# Editing a minibinder against an Anaerolineae response regulator

A phenylalanine in a proline-flanked loop marks this site on the target, a response regulator from Anaerolineae. Beside it runs a largely hydrophobic helix face, with polar residues around the rim. All structures and effects described here come from computational prediction and assessment of the interface; none is measured.

Target sequence: MVNLTSILVVDDDPLILSVMLQVLARAVTPSTQIITAYNGEEGLRLARQNLPDVIITDLMMPKMDGFELVESLRREEAAHRTRIIGVSSSGARDARTTAFRKMCDSFLNKPFMPNELIDKLKYVVA

Starting binder, 73 residues: MSKEQKEIIEILEKSIKKAEKAKNFWKVKFLKMRADGDADEDDMEMTWLEYQGPASAHSLLKHALKEVKNEKN

Predicted starting complex, target first:
């Protein structure tokens, strides 16, 4: 089991979020707080407020996307310890996706298996 | 709106409908399996995998459509 204080998960798809929460809850200790957001604006607010150990964020979201979220956090000294797992579509090679992945500590391609999420979590906290 | 822009929009709109249909099919199947309580875990994982592809495609296509409509040509 992974021992963390908090994880923030950001994705605008409720089903994907629901499954990710279920998978993460099995992998972390009971004391770990798992926080959710449905877009980058909400995600940024919660990240600033909670200073999570790990953020898992989708790239393609309405309002503020994952690139803008991560870019904003990387400018903030208080969030420099936060590890970021980026989630994006497989095969996307445009400049924005490439830049997004470079700002992240690790990344997942959709579609992904539940064990791939856990492996990336273990990687970024090691 | 140029002829080329209209053609791109039509292609994107058709692709969005296709992705939406696939996304909804797998969503309904997954939710039915979750509610059933007897669903095999491997089948649940496979169904969740099948959902993610169309869901991601639908999101990307909608974003692309928004960008095409906002471009000056």
């Amino acid at each position: 089991m992974v021992n963390l204080t908090s994880i923030l998960v950001v994705d605008d798809d409720p089903l994907i979020l629901s499954v990710m929460l279920q998978v993460l809850a099995r992998a972390v200790t009971p004391s770990t707080q798992i926080i959710t957001a449905y877009n980058g604006e909400e995600g940024l607010r919660l990240a600033r407020q909670n200073l999570p150990d790990v953020i898992i964020t989708d790239l393609m979201m309405p309002k503020m996307d994952g690139f803008e979220l991560v870019e904003s956090l990387r400018r903030e000294e208080a969030a420099h310890r936060t590890r970021i797992i980026g989630v994006s579509s497989s095969g996307a090679r445009d400049a924005r996706t490439t830049a997004f992945r470079k700002m992240c500590d690790s990344f997942l391609n959709k579609p992904f298996m539940p064990n791939e999420l856990i492996d990336k979590l273990k990687y970024v906290v090691a | 709106m140029s002829k080329e822009q209209k053609e791109i929009i039509e292609i994107l709109e058709k692709s969005i409908k296709k992705a939406e249909k696939a996304k909804n099919f797998w969503k309904v199947k997954f939710l039915k399996m979750r509610a059933d309580g007897d669903a095999d875990e491997d089948d649940m994982e496979m169904t969740w995998l099948e959902y993610q592809g169309p869901a991601s495609a639908h999101s990307l296509l909608k974003h692309a459509l928004k960008e095409v409509k906002n471009e000056k040509n």

The phenylalanine is target F112, and the neighbouring helix carries L15, I16 and V19. The binder meets them with helices 1 and 2. Each variant is made from, and compared with, the best design so far, called the reference.

## 1. R34Q+A55L

With R34Q+A55L, predicted binding is weaker, and the starting design remains the reference. On binder helix 1, R34 hydrogen-bonds to target S18, whereas glutamine only grazes Q22. On helix 2, A55 hardly reaches target D13, while leucine presses against D13 and I16. Either the lost bond or new bulk beside a charged group could be responsible.

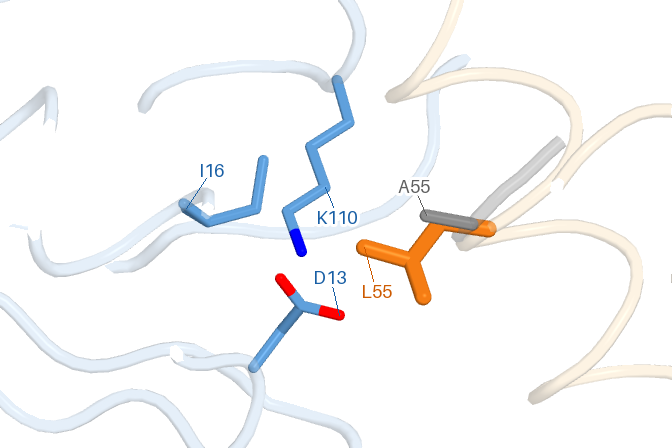
A55L with target D13, I16 and K110; in the close-ups the old side chain is gray, the new one orange and target residues blue. In every panel, a dashed line is a polar contact in that particular model; the text goes by what most predictions agree on, which may be fewer bonds.

## 2. E45D

E45D strengthens predicted binding and becomes the reference. The glutamate on helix 2 rests on target P114; aspartate touches both P114 and M113. The charge is unchanged, so the shorter side chain may simply fit more snugly against the end of the loop.

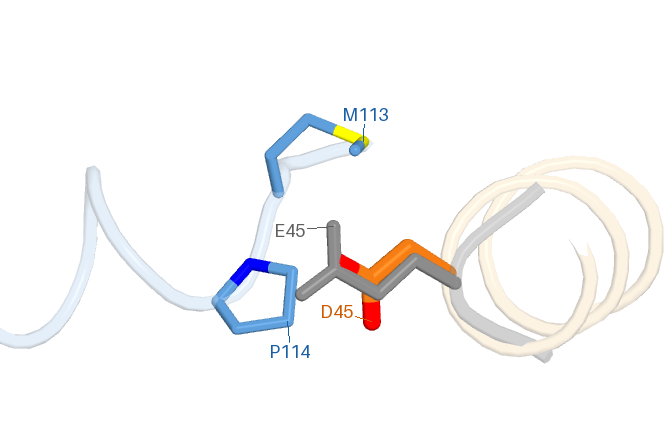
E45D with target M113 and P114.

## 3. Y51R

Y51R makes predicted binding far weaker and is dropped. In the reference, this helix 2 tyrosine hydrogen-bonds to target D13 and lies against D13, L15 and I16. Arginine could in principle pair with the aspartate, but the variant has no reliable modelled placement. A flexible, charged chain is probably a poor substitute for a ring on those aliphatic residues.

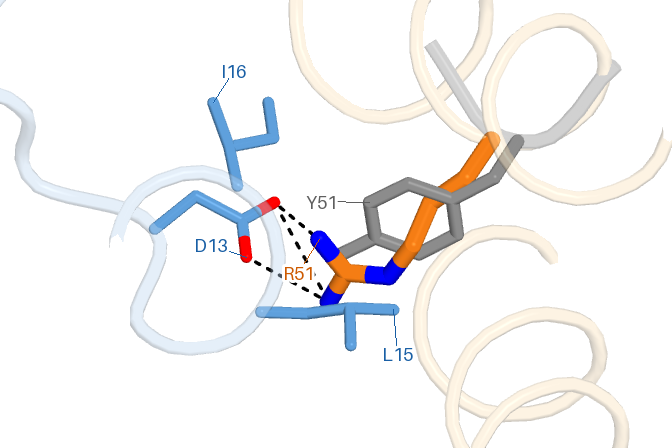
Y51R with target D13, L15 and I16.

## 4. Y51L

Predicted binding is also far weaker with Y51L, and the complex cannot be modelled confidently. Leucine is hydrophobic enough for target L15 and I16, but is shorter and offers D13 no hydrogen bond. Tyrosine stays, apparently because it serves both kinds of neighbour at once.

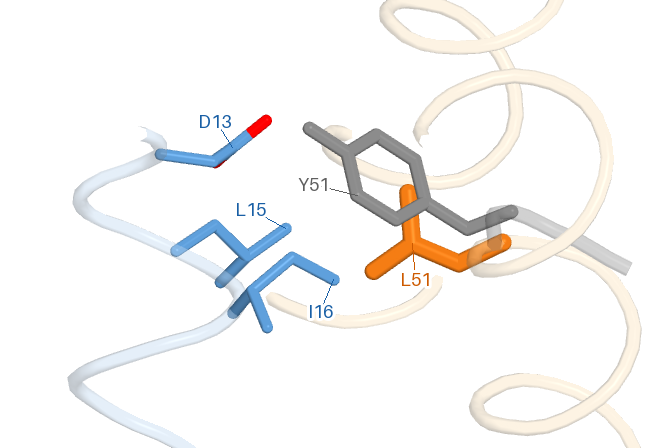
Y51L with target D13, L15 and I16.

## 5. D45S+Q52N

The pair D45S+Q52N gives much weaker predicted binding and is set aside. Binder D45 contacts target M113 and P114, while Q52, also on helix 2, touches I16 and P111 and hydrogen-bonds to the F112 backbone. Asparagine keeps the amide but may fall short of that backbone. With two edits and no dependable structure, the cause remains open.

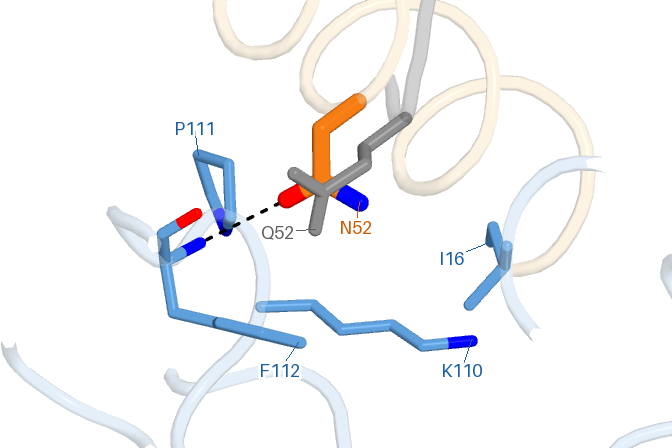
Q52N with target I16, K110, P111 and F112.

## 6. A55I

A55I sharply weakens predicted binding, leaving the binder's position uncertain, so alanine stays. It only brushes target D13, and that may reflect a tight space. A branched hydrophobic residue could crowd the aspartate or shield it from water, as might the leucine in variant 1.

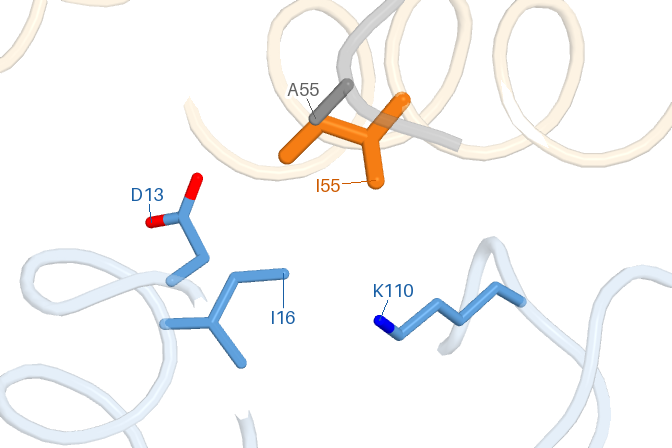
A55I with target D13, I16 and K110.

## 7. K23N

With K23N, predicted binding is weaker and the reference stands. Binder K23, on helix 1, forms a salt bridge with target D13; asparagine makes no lasting contact. Binder W48 gains a hydrogen bond to the target F112 backbone, but this seems not to offset removing a positive charge near the acidic loop.

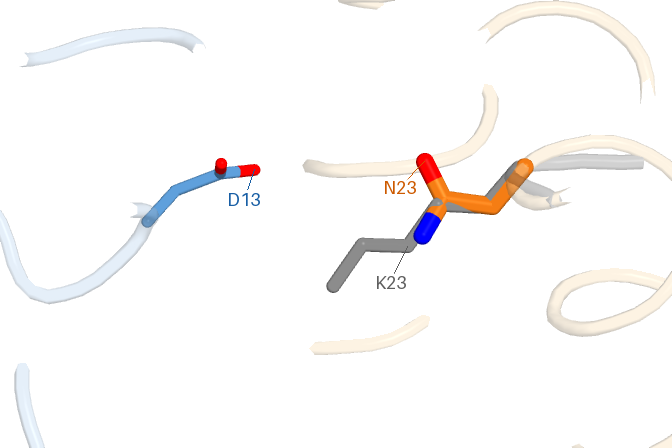
K23N with target D13.

## 8. K23R+L60M

K23R+L60M leaves predicted binding about the same and is not adopted. Arginine also loses the bridge to target D13, though it keeps the charge. On helix 2, binder L60 lies against target M60, whereas the new methionine contacts target S89, to which binder S56 gains a hydrogen bond. Gains and losses may cancel, or charge at position 23 may matter more than the bridge itself.

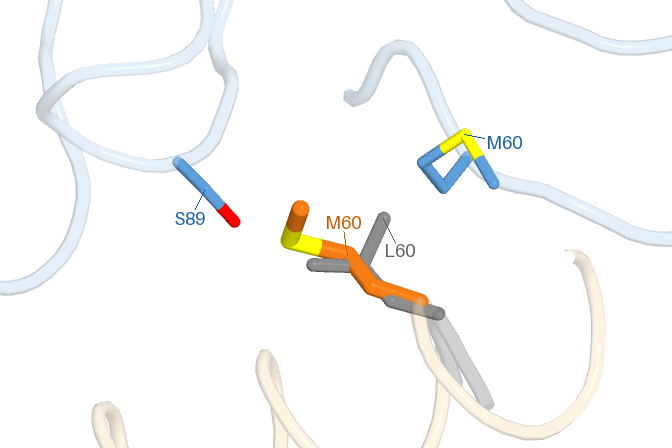
Binder edit L60M with target M60 and S89.

## 9. W48V+Y51N

Predicted binding is far weaker for W48V+Y51N, which yields no trustworthy arrangement and is discarded. Binder W48, on helix 2, spans target I16, V19, F112, M113 and P114, and Y51 covers D13, L15 and I16. Both replacements are much smaller, presumably leaving the hydrophobic centre poorly covered. Since other Y51 edits do as badly alone, valine's share is unknown.

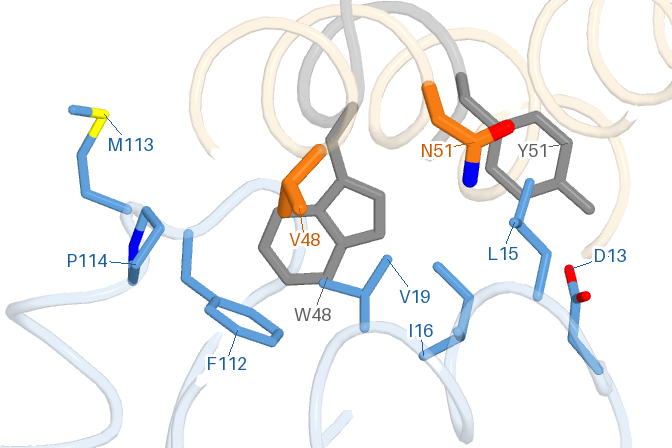
W48V+Y51N with target D13, L15, I16, V19, F112, M113 and P114.

## 10. Q52K+S59N

Q52K+S59N greatly weakens predicted binding, and neither edit is kept. Lysine replaces the amide bonded to the target F112 backbone with a charge beside I16 and P111. Binder S59, further along helix 2, scarcely touches target M60. That makes position 52 the likelier cause, though the variant's placement is too uncertain to show it.

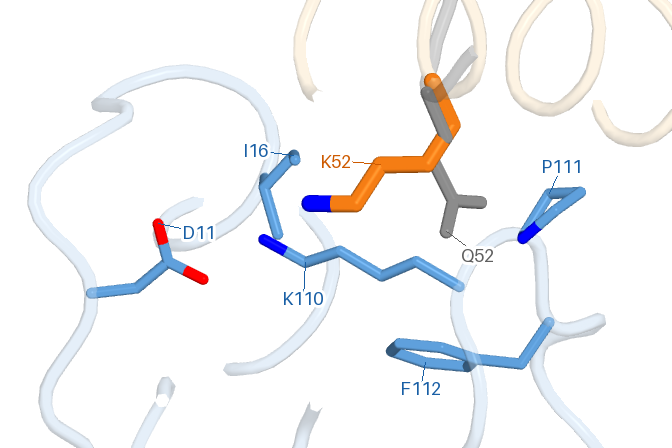
Q52K, laid onto the reference pose, with target D11, I16, K110, P111 and F112.

## 11. R34Q

On its own, R34Q leaves predicted binding essentially unchanged, and the reference stays. The hydrogen bond to target S18 again gives way to a glancing contact with Q22, so that bond appears dispensable. This points to A55L as the liability in variant 1, although the background now includes E45D.

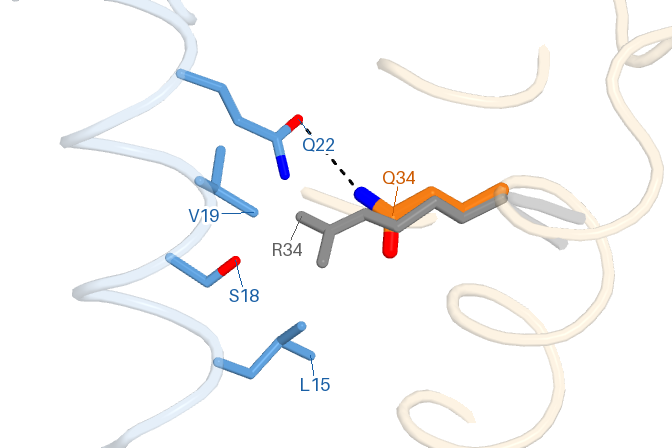
R34Q with target L15, S18, V19 and Q22.

## 12. L49F

Predicted binding is stronger with L49F, which becomes the new reference. Leucine and phenylalanine at this helix 2 position touch the same target residues: P111, F112 and M113. The contacts alone do not explain the gain, but a broad ring may cover the loop more fully, and aromatics generally pair well with proline and methionine.

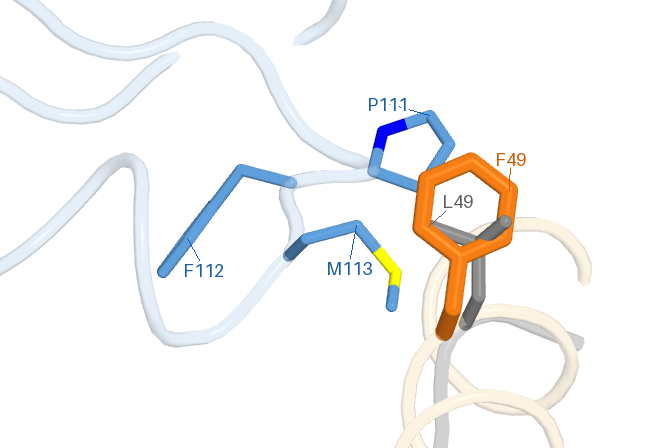
L49F with target P111, F112 and M113.

## 13. Q52R

Q52R makes predicted binding much weaker, with no convincing docked structure, and is dropped. Here the loss belongs to position 52 alone. Glutamine seems to have the length and neutral amide needed to lie across target I16 and P111 while bonding to the F112 backbone. That would also fit the asparagine and lysine variants.

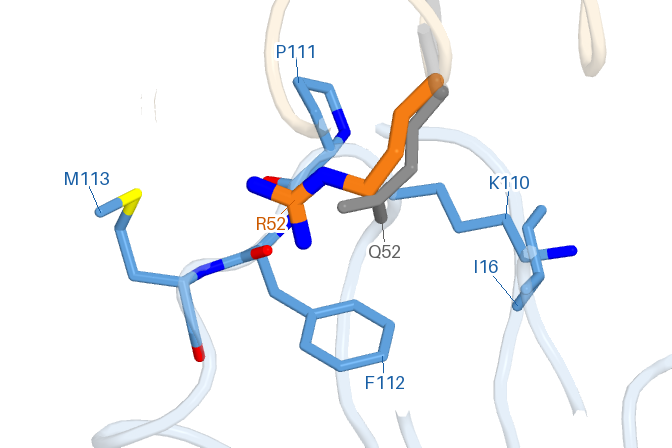
Q52R, laid onto the reference pose, with target I16, K110, P111, F112 and M113.

## 14. R34N

R34N makes little difference to predicted binding and is not carried forward. Asparagine loses the bond to target S18 and finds no consistent partner. As with glutamine, the cost is negligible, perhaps because water readily replaces a hydrogen bond at the rim.

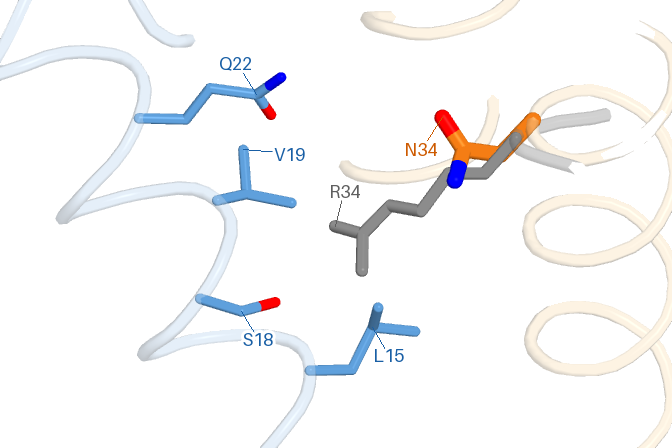
R34N with target L15, S18, V19 and Q22.

## 15. K27R+L60E

Together, K27R+L60E give stronger predicted binding, and both enter the reference. On helix 1, arginine rests on target L15 just as lysine does. Glutamate at binder position 60 keeps leucine's contact with target M60 and adds a hydrogen bond to S89. That bond is a plausible source of the gain, but neither edit is tested alone.

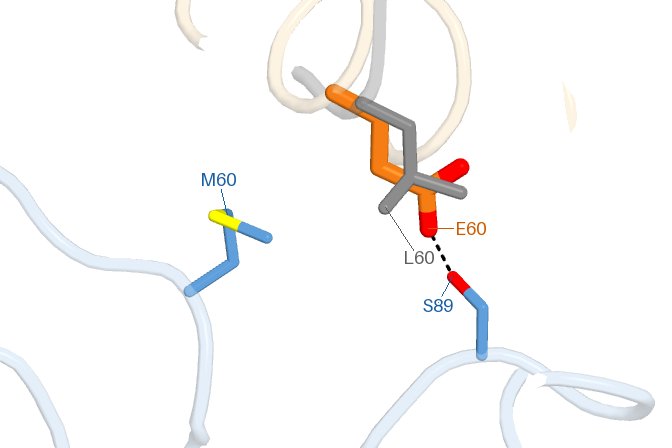
Binder edit L60E with target M60 and S89.

## 16. W48F

Predicted binding holds roughly steady with W48F, so tryptophan stays. In this reference it contacts target I16, V19, M20, F112 and P114; phenylalanine gives up M20, picks up L15 and keeps the rest. Either ring seems able to cover the patch between helix and loop.

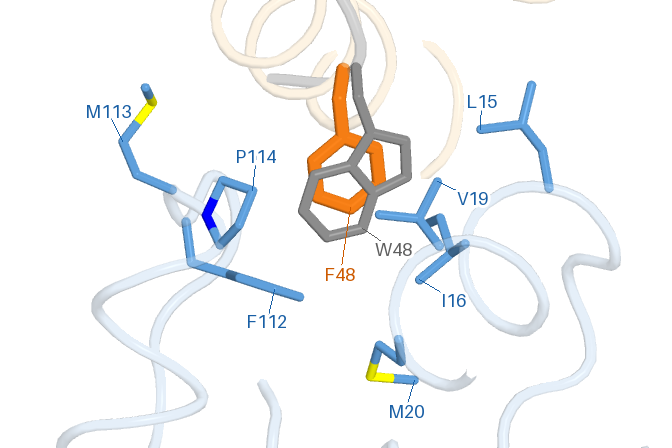
W48F with target L15, I16, V19, M20, F112, M113 and P114.

## 17. W48Y+S56Q

W48Y+S56Q weakens predicted binding and is not kept. Tyrosine gains target L15 but loses M20 and F112, and binder Q52 slips off target I16. On helix 2, S56 only skims target S89 and K110, while glutamine sits against S89. A hydroxyl may be unwelcome in the hydrophobic patch, or the longer glutamine may nudge the helix; the pair cannot separate these explanations.

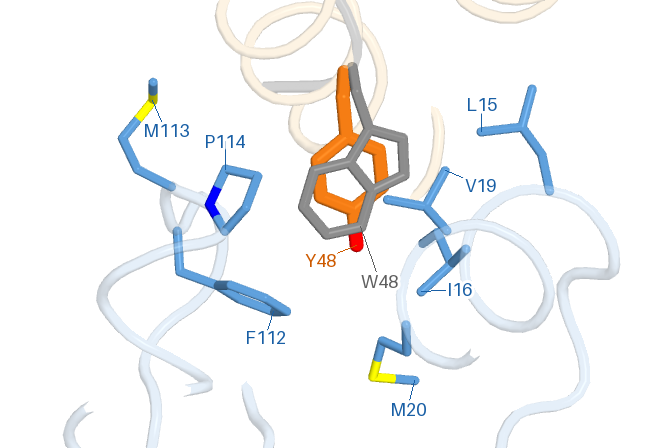
W48Y with target L15, I16, V19, M20, F112, M113 and P114.

## 18. R34K

With R34K, predicted binding is about level and the reference is unchanged. Arginine now hydrogen-bonds to target S18 and Q22, while lysine only brushes Q22. Keeping the charge does no better than the neutral amides, again suggesting that this position contributes little.

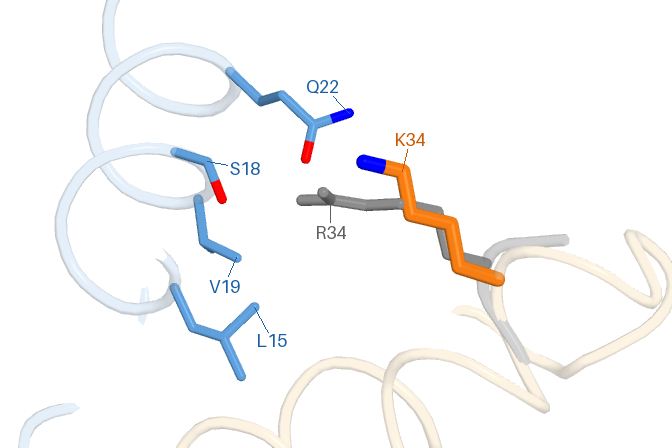
R34K with target L15, S18, V19 and Q22.

## The best design and what the target wants

The best design is variant 15, carrying K27R+E45D+L49F+L60E. Its predicted binding is far stronger than that of the start, and its interface is modelled confidently.

Final sequence: MSKEQKEIIEILEKSIKKAEKAKNFWRVKFLKMRADGDADEDDMDMTWFEYQGPASAHSELKHALKEVKNEKN

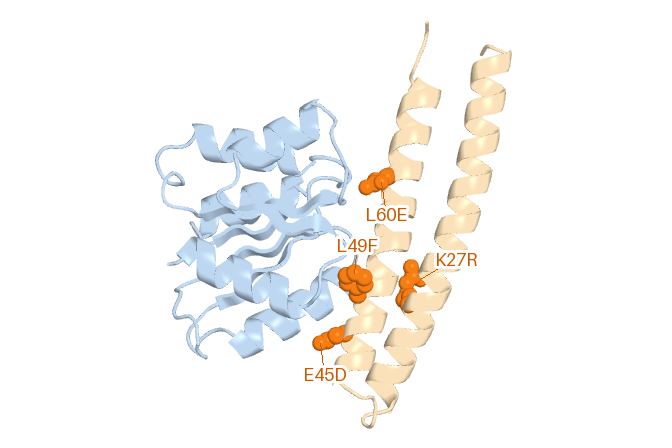
The whole final complex, with the target pale blue, the binder pale orange and side chains that differ from the start as orange spheres.

The predictions favor a binder centred on helix 2. Position 48 suits tryptophan or phenylalanine over target I16, V19 and F112, and position 49 prefers phenylalanine to leucine against P111, F112 and M113. Tyrosine at 51 joins hydrophobic packing to a hydrogen bond with target D13, and glutamine at 52 reaches the F112 backbone. Every variant that changes either of these two has far weaker predicted binding.

Around that core, the models favor aspartate at binder position 45 beside target P114 and lysine at 23 near D13. They also favor arginine at 27 together with glutamate at 60, against target L15 and M60/S89 respectively. Binder F30 on target L15 and V19, E41 paired with R26, and H63 on M60 persist but are untested. Position 34 tolerates each polar replacement tried alone.

The predictions argue against bulky hydrophobic residues at 55, giving up the tyrosine at 51, and a long positive side chain at 52.